Biochemist: What surface does this nanobody cover on its target, regulator of G-protein signaling 8 from Osteoglossocephalai?

Structural biologist: A largely helical face, where hydrophobic patches lie among lysines and arginines, plus part of the N-terminal tail. Every structure and effect on binding here is computed, not measured.

Biochemist: The target reads: MKTRLGCLSKKSDSYSDFSEFLPPAHDTTARWLKLSTDEVVRWSESFDHLLSHKHGLAAFRTFLKSEFSDENIEFWMACEEYKKTKSSTKLVSKANKIYQEFLDIQAPREVNIDHRTREKTKQSLEDPSPTSLNEVQAKVYSLMERDSYPRFLRSKMYKDLVSRAHARGQRRSV

The starting binder reads: QVQLQESGGGLVQAGGSLRLSCAASGSTEDIVVMGWYRQAPGKQREFVAISLFDYTNYAGSVKGRFTISRDNAKNTVYLQMNSLEPEDTAVYYCNVMTAYYEYWGQGTQVTVSA

The two are predicted to dock like this:
Amino acid sequence: MKTRLGCLSKKSDSYSDFSEFLPPAHDTTARWLKLSTDEVVRWSESFDHLLSHKHGLAAFRTFLKSEFSDENIEFWMACEEYKKTKSSTKLVSKANKIYQEFLDIQAPREVNIDHRTREKTKQSLEDPSPTSLNEVQAKVYSLMERDSYPRFLRSKMYKDLVSRAHARGQRRSV
Amino acid sequence: QVQLQESGGGLVQAGGSLRLSCAASGSTEDIVVMGWYRQAPGKQREFVAISLFDYTNYAGSVKGRFTISRDNAKNTVYLQMNSLEPEDTAVYYCNVMTAYYEYWGQGTQVTVSA
Repeated sequence: MKTRLGCLSKKSDSYSDFSEFLPPAHDTTARWLKLSTDEVVRWSESFDHLLSHKHGLAAFRTFLKSEFSDENIEFWMACEEYKKTKSSTKLVSKANKIYQEFLDIQAPREVNIDHRTREKTKQSLEDPSPTSLNEVQAKVYSLMERDSYPRFLRSKMYKDLVSRAHARGQRRSV
Repeated sequence: QVQLQESGGGLVQAGGSLRLSCAASGSTEDIVVMGWYRQAPGKQREFVAISLFDYTNYAGSVKGRFTISRDNAKNTVYLQMNSLEPEDTAVYYCNVMTAYYEYWGQGTQVTVSA
């Protein structure tokens, strides 16, 4: 089954606390998977930096999937694609799918928003425009920035990525 | 646009070993995360192992017994399963992610007899 990341399936388990390391990759293949120290460190400088980088976005989505809390990032991504929609017919269709999947009461992947925000969003979608989801998207972004993002930065996943990037930079630079 | 082909499942006695493989084909250049999930009869699909760059992680129930590895030249992820127990009986699914897309395999059955 193929789906757009986070659109249709929620599958998650707890991660265990481990010492993790990448199985040994030979030097030539490690180059193709590289994360520079600068890139990984920039993820901690702002949430925008994490979300705008494809490797950072994938890592953050992976972390949230492991915690059963990826609905917010998947909603945020759906809103990013919604903004790019140029056809007014497709805009209406996408808005309805996003509302049914993430925003309606008891939606399959309901994001944690209050009733007022839900009603304001429903009203803004009566005549959809590319900006109709901006307010609710910003509120969900803030929820992640205050909660999920700090947890990611404290996670073993992020700490290991930083540590391994430093090790690669030391070995390859010299 | 990524296709996944799992292999390596089967029937094994408790204490035995199996190695699962999942080969990715198609537009594989943007694959970032590769991993394994499983679903036992009557249960929800659960996380088993993940490989993200240098980072690997495992479900607690399989830590120390299972090892995930990748061969990036072949776009293939492996799950070496040792000291198998009847509780490991499930359909095992390969999962891969790019920044924007997630792909699942069809699953391969692993059955561990007492």

Numbering runs sequentially along each chain, without an antibody scheme. What does glycine in place of the binder's Asp54, in CDR2, do?

Structural biologist: Predicted affinity is about the same, so the start remains the running best. The pose shifts, and the salt bridge to target Arg168 and packing on Arg164 go, while the backbone hydrogen bond to Arg164 survives. The side chain seems dispensable.

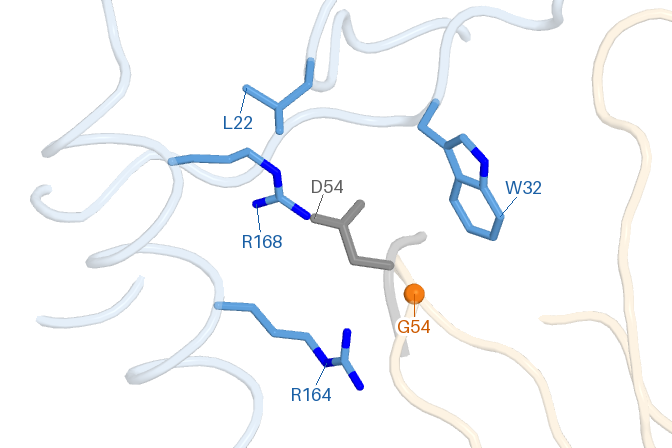
Glycine in place of Asp54 near target Arg164 and Arg168, with the old side chain gray, the new residue orange and the target blue. Dashes in these pictures mark polar contacts in a single prediction; the description keeps to bonds found in a majority of the models.

Biochemist: And leucine in place of Asn95, in CDR3?

Structural biologist: The modelled interaction gets stronger, making this the running best. Asparagine hydrogen-bonds to target Lys65, whereas leucine has no consistent partner in the shifted pose. The contacts don't explain the gain.

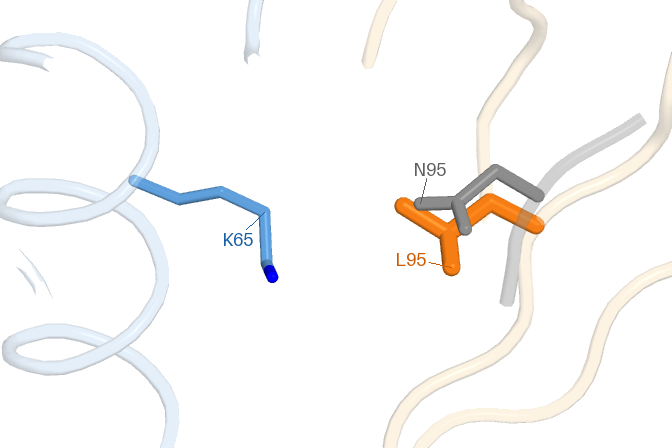
Leucine in place of Asn95, with target Lys65.

Biochemist: What about glycine in place of Asp54 on that background?

Structural biologist: Again predicted affinity hardly moves, and the swap isn't kept. Only the backbone bond to target Arg164 persists at this position, while the binder's Val33 settles against target Thr62.

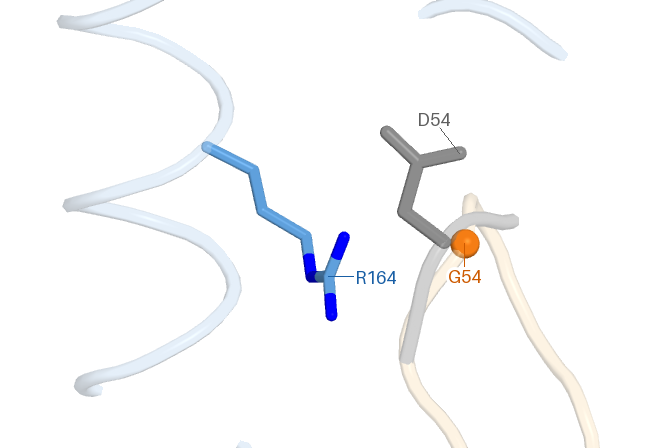
Glycine in place of Asp54 beside target Arg164, with the old binder overlaid on the new pose.

Biochemist: How does tyrosine in place of Val33, in CDR1, fare?

Structural biologist: Predicted affinity is far lower. In the running best, valine just grazes target Ala58 and Thr62. With tyrosine, no reliable binding arrangement emerges, so I can only infer that the ring is too bulky there.

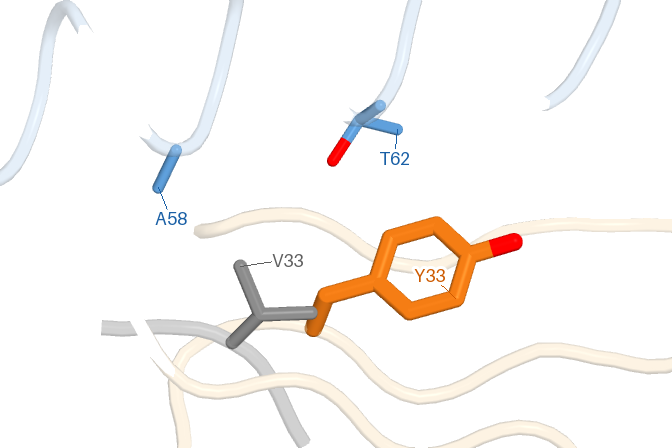
Tyrosine in place of Val33, with target Ala58 and Thr62.

Biochemist: Take lysine in place of Leu52, in CDR2, with asparagine in place of Tyr101, in CDR3.

Structural biologist: The modelled interaction gets much weaker, and the binder's placement becomes uncertain. Leu52 rests on target Ala59, while Tyr101 only brushes target Arg61. A charge on that hydrophobic patch could be costly, but this round can't separate the swaps.

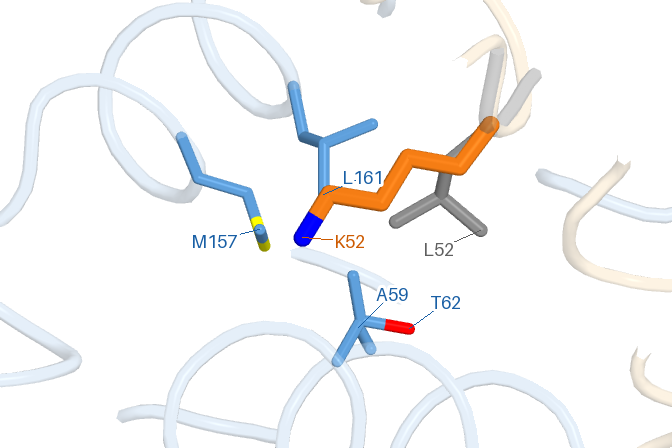
Lysine in place of Leu52, overlaid on the earlier pose, with target Ala59, Thr62, Met157 and Leu161.

Biochemist: And leucine in place of Val33?

Structural biologist: Predicted affinity is lower. Leucine packs against target Thr62 where valine makes only glancing contact, and the binder's Leu52 reaches Thr62 too as the pose moves. More contact isn't necessarily better: together with tyrosine, this suggests limited room at position 33.

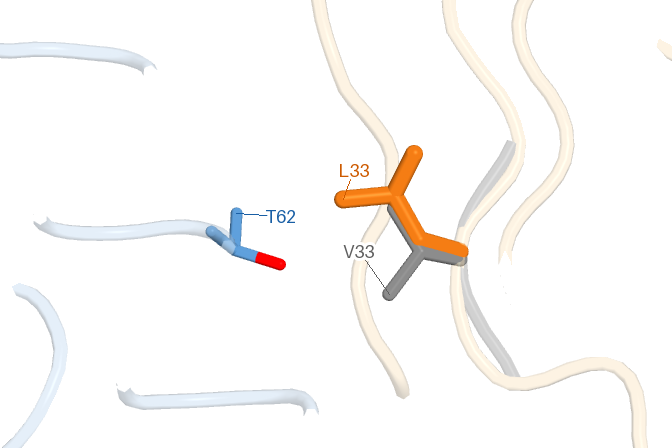
Leucine in place of Val33 beside target Thr62, with the old binder overlaid on the new pose.

Biochemist: What comes of aspartate in place of Glu102, in CDR3?

Structural biologist: A stronger modelled interaction, so it joins Leu95 in the running best. Glutamate forms a salt bridge with target Lys65. Aspartate keeps that, adds one to Arg61 and makes a backbone hydrogen bond to target Ser14. The shorter side chain probably positions its charge better between the basic residues.

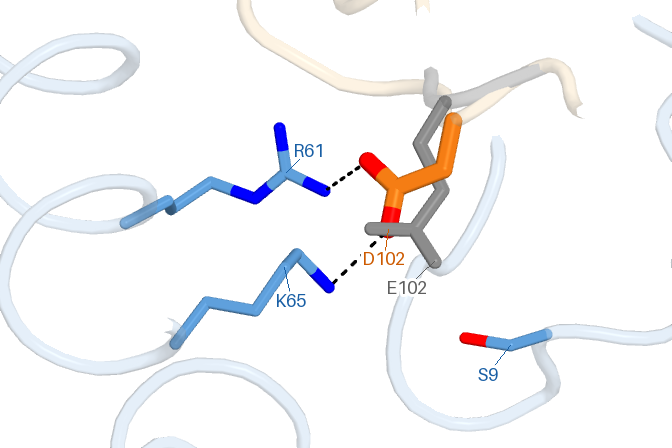
Aspartate in place of Glu102 near target Arg61 and Lys65, with the old binder overlaid on the new pose.

Biochemist: Now threonine in place of Val33, with glycine in place of Asp54?

Structural biologist: Predicted affinity is higher, and both swaps are carried forward. Threonine is about valine's size, but its hydroxyl lets it hydrogen-bond to target Thr62 as well as pack there. Gly54 again keeps only the backbone bond to target Arg164. The binder's framework Tyr37 also gains hydrogen bonds to the backbone of target Lys65 and Ser66, and packs on Phe68. Glycine's earlier neutrality points toward threonine, though threonine is never tested alone.

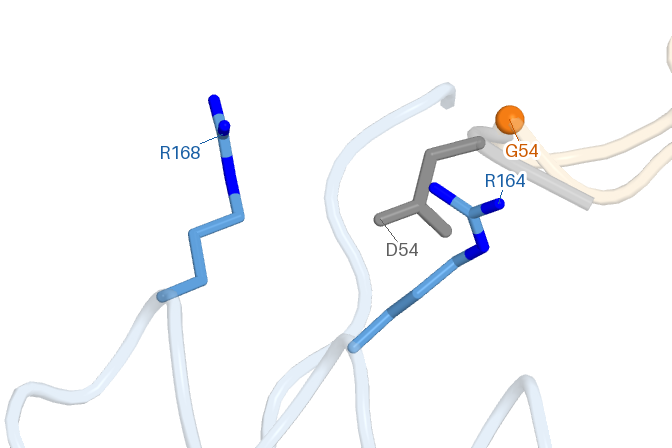
Glycine in place of Asp54, with target Arg164 and Arg168.

Biochemist: What does histidine in place of Tyr100, in CDR3, do?

Structural biologist: It leaves predicted affinity essentially unchanged, and tyrosine stays. The smaller ring still meets target Met77 but loses Leu57 and the backbone bond to Arg4. A new salt bridge between binder Asp30 and target Lys54 may compensate.

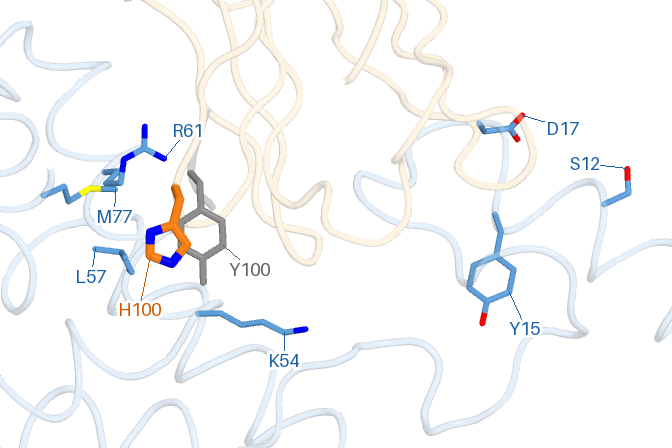
Histidine in place of Tyr100, with target residues including Leu57 and Met77.

Biochemist: And phenylalanine in place of Leu95?

Structural biologist: The modelled interaction gets weaker. By now Leu95 lies against target Lys65, and phenylalanine does too. But the pose shifts, parting binder Tyr37 from target Ser66 and binder Tyr101 from target Arg4. The larger ring may nudge the binder out of position.

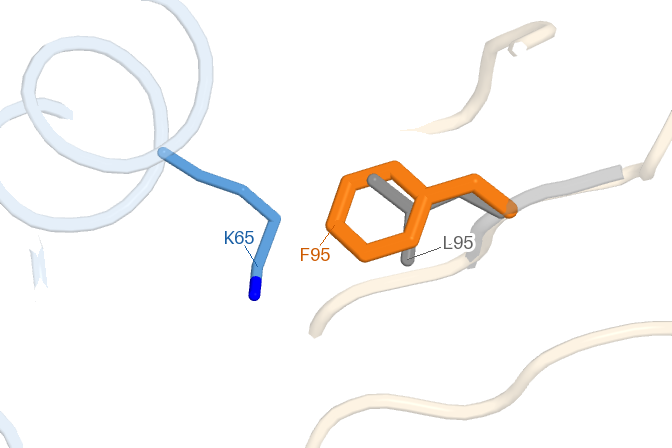
Phenylalanine in place of Leu95 beside target Lys65, with the old binder overlaid on the new pose.

Biochemist: How about leucine in place of Ile50, in CDR2, with phenylalanine in place of Tyr101?

Structural biologist: Predicted affinity holds about level, and neither is kept. Leucine packs on target Thr62 as isoleucine does. Phenylalanine gives up tyrosine's contact with target Arg4 and only skims Lys10 and Arg61. These conservative swaps seem tolerated, at least together.

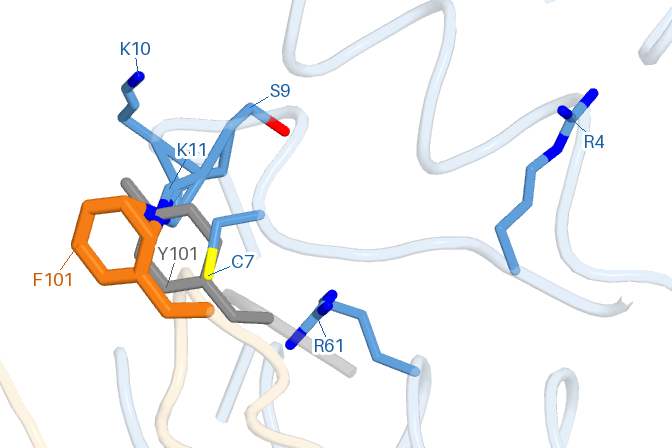
Phenylalanine in place of Tyr101, with target residues including Arg4, Lys10 and Arg61.

Biochemist: Consider isoleucine in place of Phe53, in CDR2, with leucine in place of Tyr103, in CDR3.

Structural biologist: Predicted affinity is much lower. Phe53 nestles among target Leu33, Leu35, His55 and Leu161. Isoleucine keeps only Leu33 of those, meeting Thr29 and Trp32 instead. Neither residue at binder position 103 touches the target consistently, so I suspect the lost ring at 53, though the swaps come together.

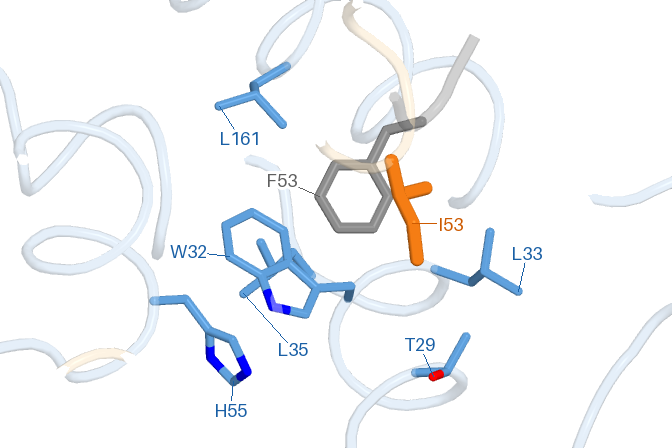
Isoleucine in place of Phe53, with target Thr29, Trp32, Leu33, Leu35, His55 and Leu161.

Biochemist: What about isoleucine in place of Leu52, with phenylalanine in place of Asp102?

Structural biologist: The modelled interaction gets far weaker. Isoleucine retains leucine's contacts with target Ala59, Thr62 and Met157. Phenylalanine leans on target Lys65 but cannot form aspartate's salt bridges to it and Arg61. Losing the charge is the likelier cause, even though aspartate sits near the target's acidic Asp70 and Glu74. A cost from isoleucine can't be excluded.

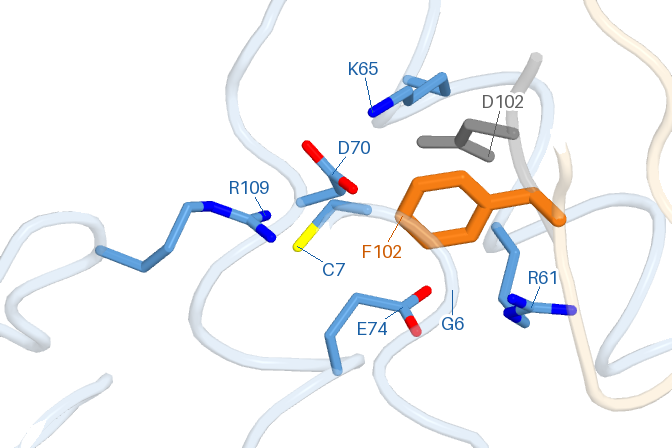
Phenylalanine in place of Asp102, with target Arg61, Lys65, Asp70 and Glu74.

Biochemist: And tryptophan in place of Leu52, with tyrosine in place of Asp102?

Structural biologist: Here too, predicted affinity is far lower. Tryptophan keeps leucine's partners and adds target Leu161. Tyrosine trades the salt bridges for packing on target Leu5 and hydrogen bonds to Arg109 and the Cys7 backbone. Binder Tyr37 and Gly54 also lose their bonds to target Ser66 and Arg164, respectively. The missing charge, tryptophan's bulk or both could be responsible.

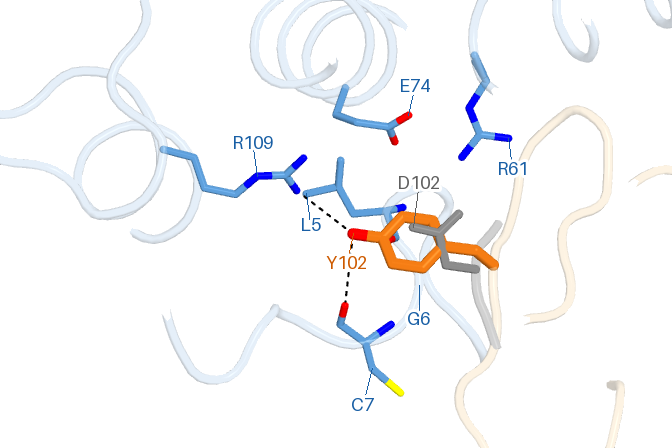
Tyrosine in place of Asp102 near target Leu5, Cys7, Arg61 and Arg109, with the old binder overlaid on the new pose.

Biochemist: What follows from leucine in place of Thr28, in CDR1, with isoleucine in place of Tyr55, in CDR2?

Structural biologist: The modelled interaction gets weaker. Thr28 grazes target Trp32, whereas leucine makes a backbone bond to target Arg31. Tyr55 lies across target Lys156, Met157 and Asp160; isoleucine keeps Asp160 but moves toward Leu161 and Arg164. A broad ring may cover that helix better, but neither swap is isolated.

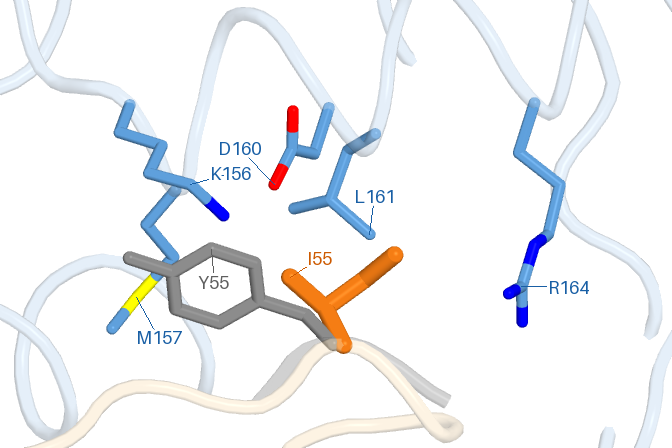
Isoleucine in place of Tyr55, with target Lys156, Met157, Asp160, Leu161 and Arg164.

Biochemist: Which design comes out best overall?

Structural biologist: The one carrying Thr33, Gly54, Leu95 and Asp102. Its predicted affinity is far higher than the start's, and its interface is modelled with confidence.

Its sequence is: QVQLQESGGGLVQAGGSLRLSCAASGSTEDIVTMGWYRQAPGKQREFVAISLFGYTNYAGSVKGRFTISRDNAKNTVYLQMNSLEPEDTAVYYCLVMTAYYDYWGQGTQVTVSA

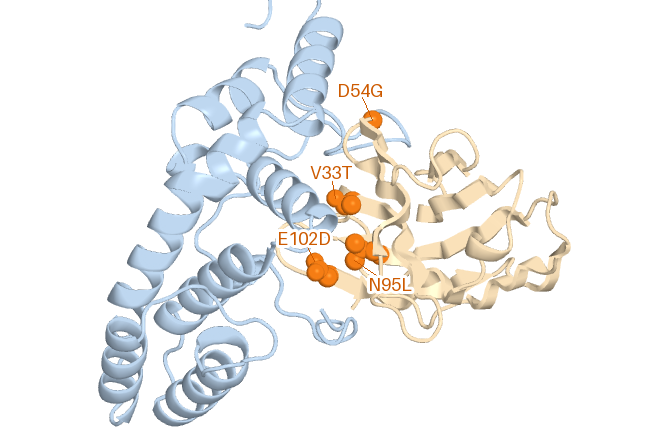
The final complex, with the target pale blue, the binder pale orange and the side chains that differ from the start as orange spheres.

Biochemist: So what does this target want from a binder?

Structural biologist: The predictions favor a short acidic side chain at binder position 102, between target Arg61 and Lys65, and leucine at 95, beside Lys65. They favor a small residue at 33, apparently threonine bonding to target Thr62, with binder Tyr37 reaching the nearby target backbone.

In CDR2, the favored design keeps Leu52 on target Ala59 and Met157, Phe53 in the hydrophobic pocket by target Leu35, and Tyr55 along the helix bearing Met157, though that evidence comes from paired swaps. Binder position 54 appears to need only its backbone, and 50, 100 and 101 accept the modest changes tried.

The predictions argue against extra bulk at 33 or 95 and, less certainly, against lysine or tryptophan at 52, losing the rings at 53 and 55, or trading the charge at 102 for an aromatic ring.